Scientist: How does a small helical protein grip a site made mostly of strands, where greasy side chains need covering but charged groups and backbone need polar partners? The target is a DUF2147 domain-containing protein from Acidobacteriaceae.

Target sequence: MRCKSAVLLVGLMVCSTVLRAQKSTLLGDWREPTGSVLRIGYCGTEVCMKIISVSAHAPATVDIHNLNPGQRNRALCNLEIGSHFSLTDPTHASGGALYDPKSGRTYHGTMSVEGNDLKLRGYIGAPIFGKTETWHRVSEKIAVCASNGGR

Starting minibinder: MFTEEQKELYRQFSPEERKFAKKIYKNLKPFVDVKENLPAIQKETNYLEEKKKSGKISPKERELFVLLLYFLYKYYRKGGGDGGDDGDDDEEE

Predicted complex (target, then binder):
């Protein structure tokens, strides 16, 4: 005899209206070693990054080293170079793809924040075949790439 | 570190296996900071060394082992000092 099925109250009302989105310290503007600035933000449920200021030391303003000749005239300004990152916690993201305009190659990517430093790791194949760069948080407004597309 | 035992193991691989590892190394070296990754390279190399000695190394693991030995060889060659045995690797470019 099945006693009463306790009718589960519908209303798994996870207080979604009062849940604050978990804020990642990865978000914001970061200066990479050659002087360019990258903006890290959400792209849907993932984390992405794009160039918002091209270093004065850049050899070109277009993606001249792209391995696909048809892509070499695309502007570096506003170019998305990081995509598909998933947050593993507020200071870490993994599973990303990192495009490097200097080589035209795309790497697997991970990143983490340590204070005002972003540790960006790119690798090919196995994780041991890679390198880590340190980017520094930009805390002030800077002159950015022209953005007429309503970014 | 790159031990004398590891150097001997590297020499026992076929010339074809070593040539393949050198080709892969050449493609990877611009993108790999060996010093940063040395603890991980050492750990994986030692693990695969034990698998080879026990006869349990897979074909893919064998290829990785030869490659890691070559990474260690190239990294420590500068500190070796004598130069006689290692000269031919510099000329294969």
């Amino acid at each position: 005899m099945r006693c009463k099925s306790a009718v589960l109250l519908v209303g798994l009302m996870v207080c979604s209206t009062v849940l604050r989105a978990q804020k990642s310290t990865l978000l914001g503007d970061w200066r990479e070693p050659t002087g360019s600035v990258l903006r890290i933000g959400y792209c849907g449920t993932e984390v992405c990054m794009k160039i918002i200021s091209v270093s004065a030391h850049a050899p070109a303003t277009v993606d001249i080293h792209n391995l696909n000749p048809g892509q070499r005239n695309r502007a570096l300004c506003n170019l998305e170079i990081g995509s598909h990152f998933s947050l593993t916690d507020p200071t870490h993201a993994s599973g990303g793809a990192l495009y490097d305009p200097k080589s035209g190659r795309t790497y697997h990517g991970t990143m983490s924040v340590e204070g005002n430093d972003l540790k960006l790791r790119g690798y090919i194949g196995a994780p041991i075949f890679g390198k880590t760069e340190t980017w520094h948080r930009v805390s002030e407004k800077i002159a950015v790439c022209a953005s007429n597309g309503g970014r | 570190m790159f031990t004398e035992e590891q150097k001997e193991l590297y020499r026992q691989f076929s010339p074809e296996e070593r040539k393949f590892a050198k080709k892969i190394y050449k493609n990877l070296k611009p993108f790999v900071d060996v010093k940063e990754n040395l603890p991980a390279i050492q750990k994986e190399t030692n693990y695969l060394e034990e698998k080879k000695k026990s006869g349990k190394i897979s074909p893919k693991e064998r290829e990785l082992f030869v490659l890691l030995l070559y990474f260690l060889y190239k990294y420590y060659r500068k500190g070796g000092g004598d130069g006689g045995d290692d000269g031919d690797d510099d000329e294969e470019e």

Colleague: Every structure and outcome here is a computed prediction, with no binding measured. The starting design has no reliable docking position.

Scientist: Then it is our running best, with no contacts to go on. Is binding gained or reduced with isoleucine in place of binder Phe31 and proline in place of Glu36?

Colleague: Reduced, the prediction says. Placement remains uncertain, so contacts offer no explanation.

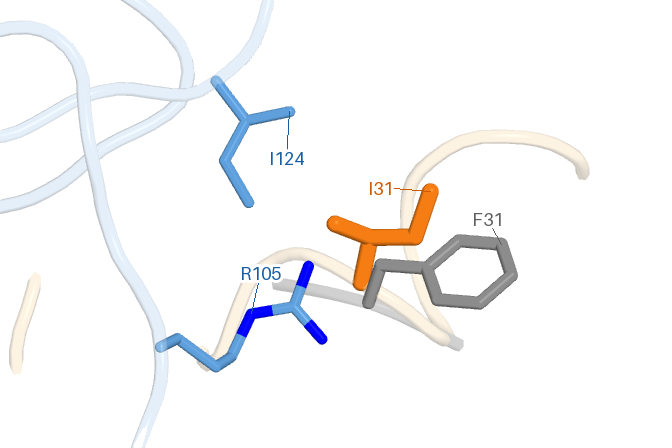
Isoleucine at binder position 31 near target Arg105 and Ile124, with old side chains gray, new ones orange and target residues blue. Only one of the repeated predictions is pictured each time, with dashes for its possible hydrogen bonds; only those that persist from model to model count as bonds in the text.

Scientist: Predict how tryptophan in place of Leu28 in helix 2, with asparagine in place of loop residue Asp33, affects complex formation.

Colleague: It is predicted to be disfavoured. Again no dependable arrangement emerges.

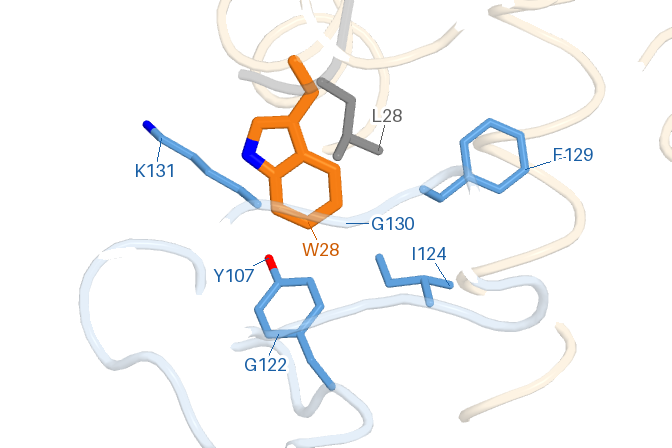
Tryptophan at position 28 with target Tyr107, Ile124 and Phe129.

Scientist: Might proline in place of loop residue Val32, with tyrosine in place of Ala40 in helix 3, make binding poorer?

Colleague: Yes, poorer binding is expected. With the docking unresolved, I can't blame either mutation.

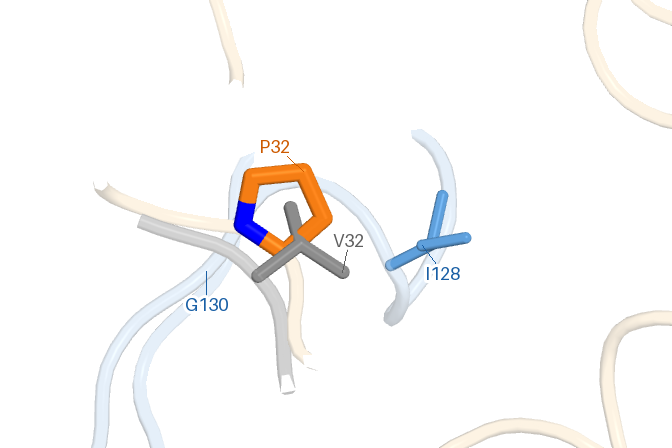
Proline at position 32 with target Ile128 and Gly130.

Scientist: With leucine in place of Glu36 and alanine in place of Asn37, both in helix 3, is the variant stronger or weaker than the running best?

Colleague: Weaker, as modelled. It sheds polar groups and still finds no definite position.

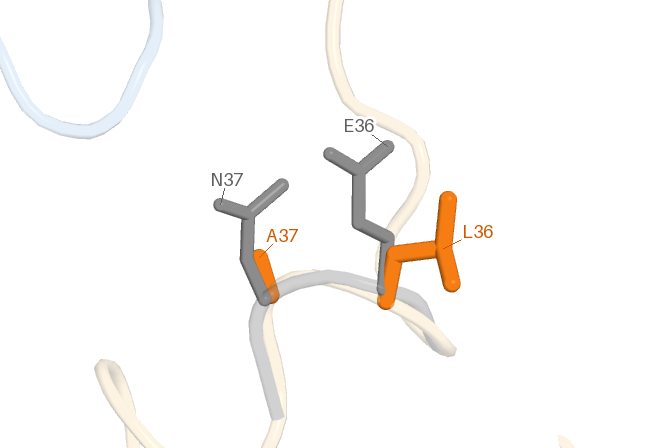
Leucine at position 36 and alanine at 37.

Scientist: Could leucine in place of Pro30, in helix 2, weaken the interaction?

Colleague: Unlikely; it is predicted to strengthen it, and becomes the running best. The binder now docks, though Leu30 makes no lasting target contact. Leucine may alter the local backbone and help its neighbours engage.

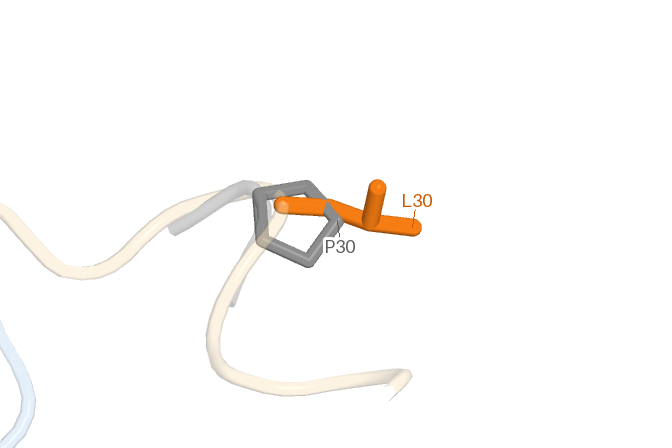
Leucine in place of binder Pro30.

Scientist: Binder Leu28 lies against target Ile124 and Phe129, while Ile41 has no regular partner. Is binding gained or reduced with tyrosine in place of Leu28 and methionine in place of Ile41?

Colleague: Gained, by prediction, and both carry forward. Tyr28 meets target Tyr107 and Ile124, and Met41 reaches Ile128 and Phe129. Binder Val32 picks up Ile124, while Phe31 leaves it and Ala40 leaves Ile128. The longer side chains plausibly cover this hydrophobic patch better, but their contributions can't be separated.

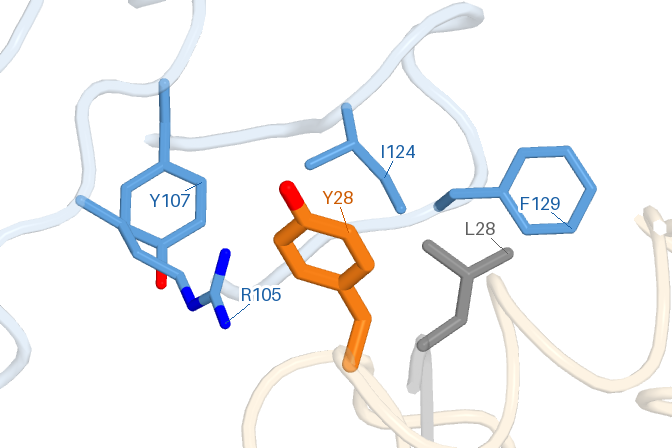
Tyrosine at position 28 with target Arg105, Tyr107, Ile124 and Phe129.

Scientist: Binder Val32 touches target Ile124 and Phe129, and Asn37 hydrogen-bonds to Arg121 and the Gly130 backbone. What do you predict for tyrosine in place of Val32 and glutamate in place of Asn37?

Colleague: Complex formation is predicted to be strongly disfavoured. The docking becomes unreliable. Tyrosine may crowd the loop, or glutamate may fail to replace an amide that both donates and accepts hydrogen bonds.

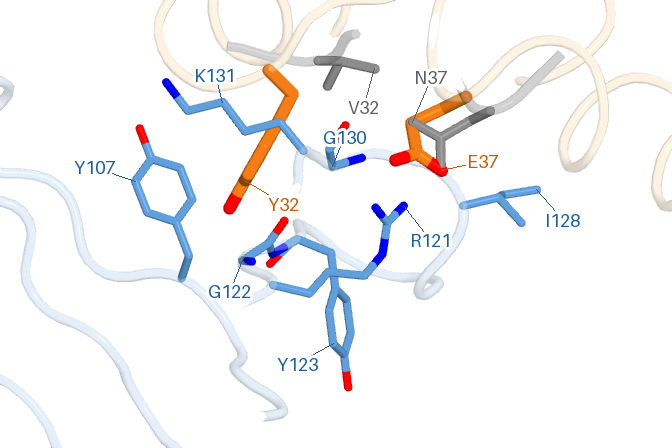
Tyrosine at position 32 and glutamate at 37 with target Arg121, Ile128 and Gly130.

Scientist: Binder Met41 rests on target Ile128 and Phe129. Might phenylalanine in its place bind more poorly?

Colleague: Yes, that is the expectation. The ring keeps those partners, and binder Asn27 and Ala40 gain contact with target Arg105 and Ile128, respectively. But binder Glu36 loses its hydrogen bonds to Thr132, suggesting that the rigid ring shifts the binder where flexible methionine adapts.

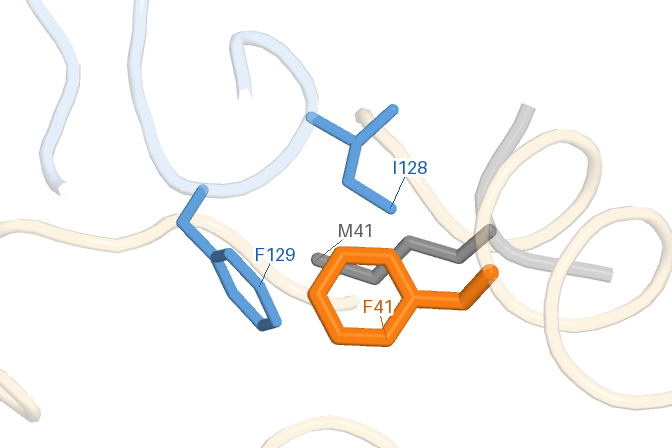
Phenylalanine at position 41 with target Ile128 and Phe129.

Scientist: Binder Leu30 has no stable partner, while Phe31 nestles against target Tyr107, Gly122, Tyr123, Gly130 and Lys131. Is the variant with proline in place of Leu30 and tyrosine in place of Phe31 stronger or weaker?

Colleague: Stronger in the model, making it the running best. Pro30 touches target Arg105, and Tyr31 lies against Arg105, Tyr107 and Ile124. Binder Tyr28 trades Tyr107 for Phe129, Glu36 adds packing on Thr132, and Ala40 regains Ile128, while Val32 leaves Ile124. Either mutation could drive this rearrangement, but leucine at 30 is evidently dispensable here.

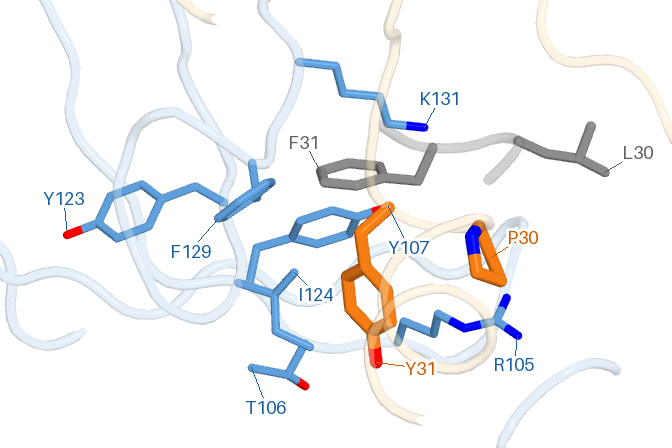
Proline at position 30 and tyrosine at 31 with target Arg105, Tyr107 and Ile124.

Scientist: Binder Glu36 forms a salt bridge with target Arg121, touches Lys131 and hydrogen-bonds to Thr132. Met41 covers Ile128 and Phe129. Could asparagine in place of Glu36 and aspartate in place of Met41 weaken the interaction?

Colleague: Yes, severely, according to the prediction. No trustworthy complex remains. Asparagine lacks glutamate's charge and reach, and aspartate brings charge to a greasy surface, so both probably hurt.

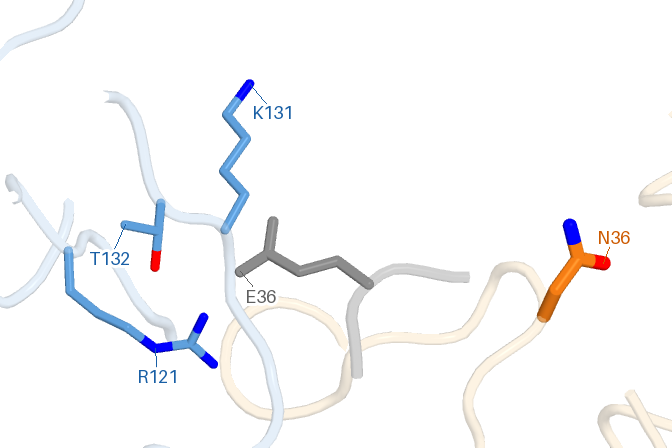
Asparagine at position 36 with target Arg121, Lys131 and Thr132.

Scientist: Binder Lys52, further along helix 3, makes no persistent target contact. Is binding gained or reduced with leucine in its place?

Colleague: Predicted binding is reduced. Leucine finds no partner either. Binder Tyr31 swaps target Ile124 for Ser103, Pro30 leaves Arg105, and Ala40 leaves Ile128. Why this mutation moves them is unclear.

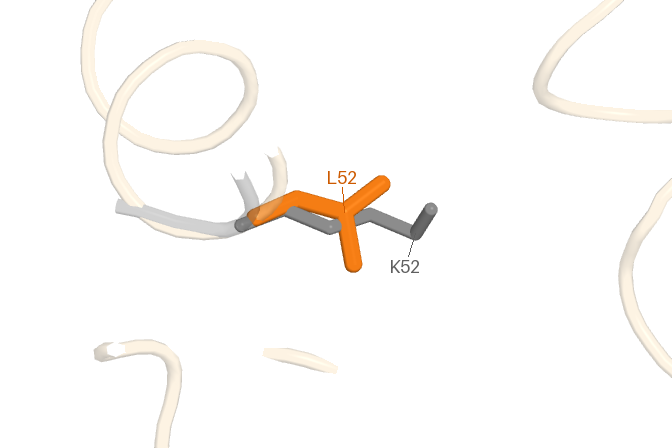
Leucine in place of binder Lys52.

Scientist: Binder Glu44 only grazes target Ile128. Predict the effect of lysine in its place.

Colleague: Complex formation is predicted to be heavily disfavoured. Lys44 now presses against Ile128, but that contact alone doesn't explain so large a drop.

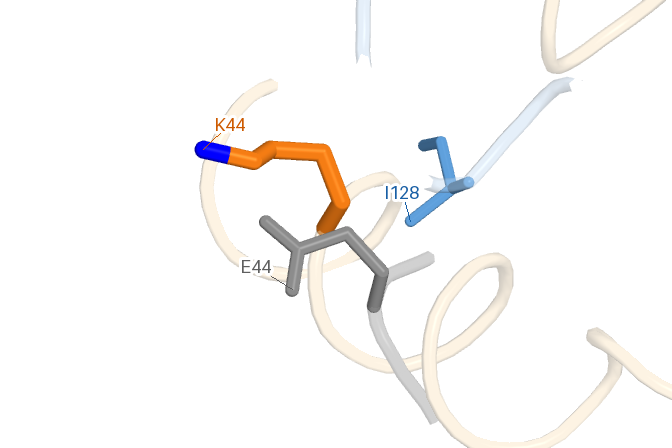
Lysine at position 44 with target Ile128.

Scientist: Binder Tyr28 touches target Ile124, Gly125 and Phe129, and Val32 touches Phe129. Asp33 pairs its backbone with Gly130, and Glu36 holds Arg121 and Thr132. Might binding be poorer with leucine in place of both Tyr28 and Val32, alanine in place of Asp33 and methionine in place of Glu36?

Colleague: Yes, far poorer binding is expected, with no settled placement. Methionine can't form the salt bridge, a plausible cause, though any of these mutations could contribute.

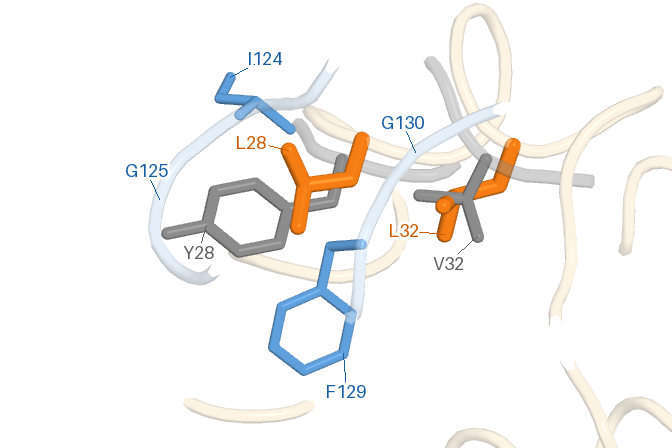
Leucines at positions 28 and 32 with target Ile124, Gly125, Phe129 and Gly130.

Scientist: Binder Tyr31 contacts target Arg105, Tyr107 and Ile124, Glu44 brushes Ile128, and Glu50 and Glu92 have no steady partners. Take phenylalanine in place of Tyr31, lysine in place of both Glu44 and Glu50, and aspartate in place of Glu92. Stronger or weaker?

Colleague: Predicted stronger, so this becomes the running best. Phe31 settles against target Tyr107, Gly122, Tyr123, Gly130 and Lys131. Binder Asn27 hydrogen-bonds to Arg105 as Pro30 leaves it, and Asp33 adds contact with Lys131. Without a hydroxyl, the ring may fit better beside the glycines, though no mutation is isolated. The other new residues make no lasting contact, including Lys44, whose effect apparently depends on context.

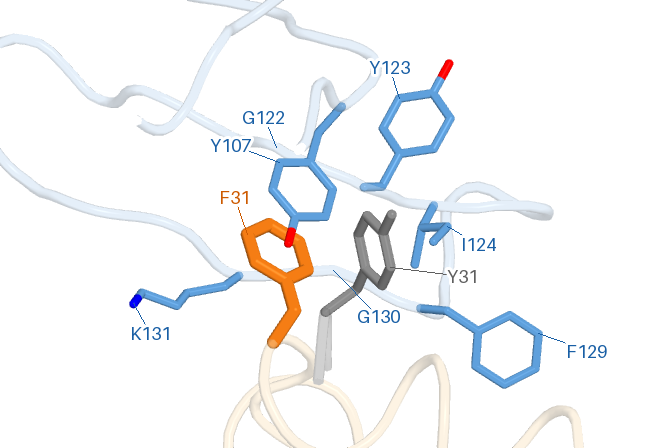
Phenylalanine at position 31 with target Tyr107, Gly122, Tyr123, Gly130 and Lys131.

Scientist: Binder Asn27 holds target Arg105, Tyr28 covers Ile124 and Phe129, and Leu67 and Phe71 in helix 4 also meet Phe129. Could aspartate in place of Asn27, histidine in place of Tyr28, alanine in place of Leu67 and methionine in place of Phe71 weaken the interaction?

Colleague: Yes, the model weakens it greatly, leaving the docking uncertain. Stripping hydrophobic cover from Phe129 is one likely contributor.

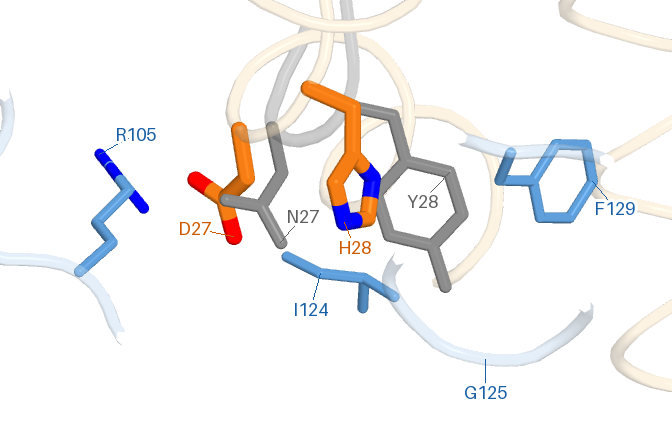
Aspartate at position 27 and histidine at 28 with target Arg105, Ile124 and Phe129.

Scientist: Binder Phe31 sits among target Tyr107, Gly122, Tyr123, Gly130 and Lys131. Is binding gained or reduced with asparagine in its place?

Colleague: Reduced, as computed. Asn31 still touches Tyr107 and Lys131 and adds hydrogen bonds to the Gly122 and Lys131 backbones, while binder Tyr28 reaches Gly125. Those gains apparently don't repay the lost aromatic packing.

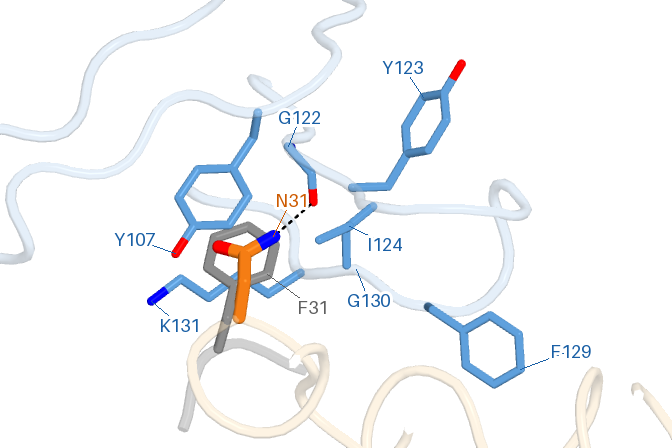
Asparagine at position 31 with target Tyr107, Gly122 and Lys131.

Scientist: Binder Tyr28 lies on target Ile124 and Phe129, while Leu72 has no consistent partner. Predict the outcome of leucine in place of Tyr28 and valine in place of Leu72.

Colleague: Complex formation is predicted to be disfavoured. Leu28 keeps both partners, Val72 has none, and binder Phe31 gains Ile124, but Asn27 loses its hydrogen bonds to Arg105. Either smaller side chain might let helix 2 shift.

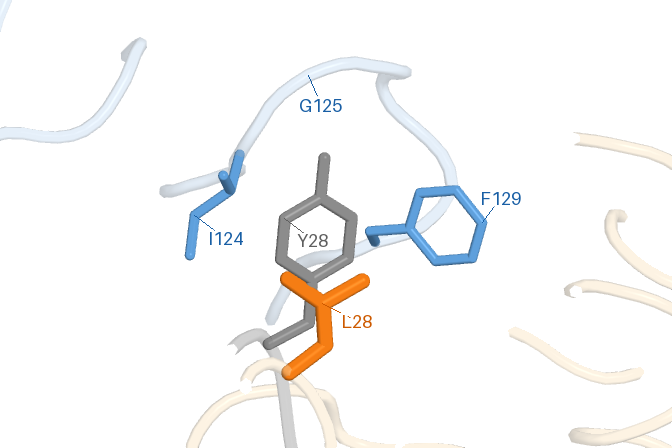
Leucine at position 28 with target Ile124, Gly125 and Phe129.

Scientist: Binder Asn27 bonds to target Arg105, Phe31 lies beside Tyr107, Glu36 holds Arg121 and Thr132, and Leu68 touches Ile128 and Phe129. Might binding be poorer with tyrosine in place of Asn27, valine in place of both Phe31 and Leu68, and serine in place of Glu36?

Colleague: Yes, much poorer binding is expected. The binder has no convincing position, probably because polar anchors and hydrophobic bulk disappear together.

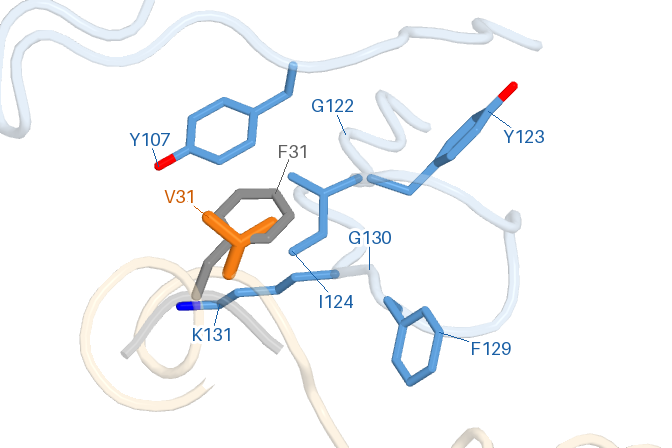
Valine at position 31 with target Tyr107, Gly122, Tyr123, Gly130 and Lys131.

Scientist: Which design is best overall?

Colleague: The one carrying Tyr28, Met41, Lys44, Lys50 and Asp92, with the original Pro30 and Phe31 restored. It has a confidently modelled interface and is predicted to bind far better than the start.

Final sequence: MFTEEQKELYRQFSPEERKFAKKIYKNYKPFVDVKENLPAMQKKTNYLEKKKKSGKISPKERELFVLLLYFLYKYYRKGGGDGGDDGDDDEDE

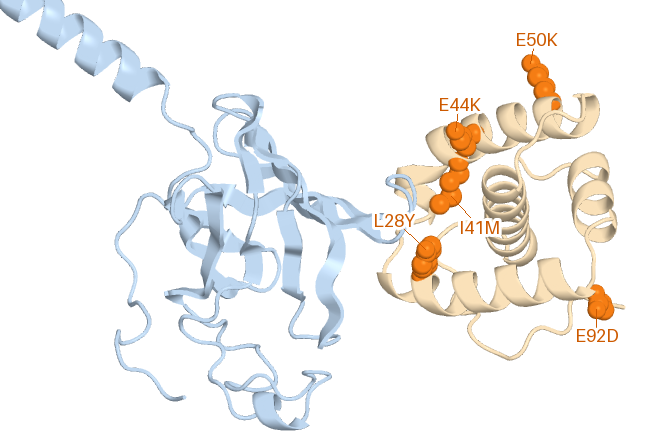
The final complex, with target pale blue, binder pale orange and side chains that differ from the start as orange spheres.

Scientist: What does this target want from a binder?

Colleague: The predictions favour hydrophobic cover around target Ile124, Ile128 and Phe129, supplied by binder Tyr28, a compact Val32, a flexible Met41, and Leu64, Leu67, Leu68 and Phe71. They favour an aromatic ring at 31, beside target Tyr107.

Polar groups complete the modelled interface. Binder Glu36 supplies negative charge and reach for target Arg121 and Thr132, the Asn37 amide bonds to Arg121 and Gly130, Asn27 engages Arg105, and the Asp33 backbone pairs with Gly130.

The predictions argue against a small polar residue at 31, a rigid ring at 41 and leucine at 52. From combined mutations, they more tentatively warn against losing the charge at 36, putting charge at 41, enlarging 32 or thinning the cover over Phe129.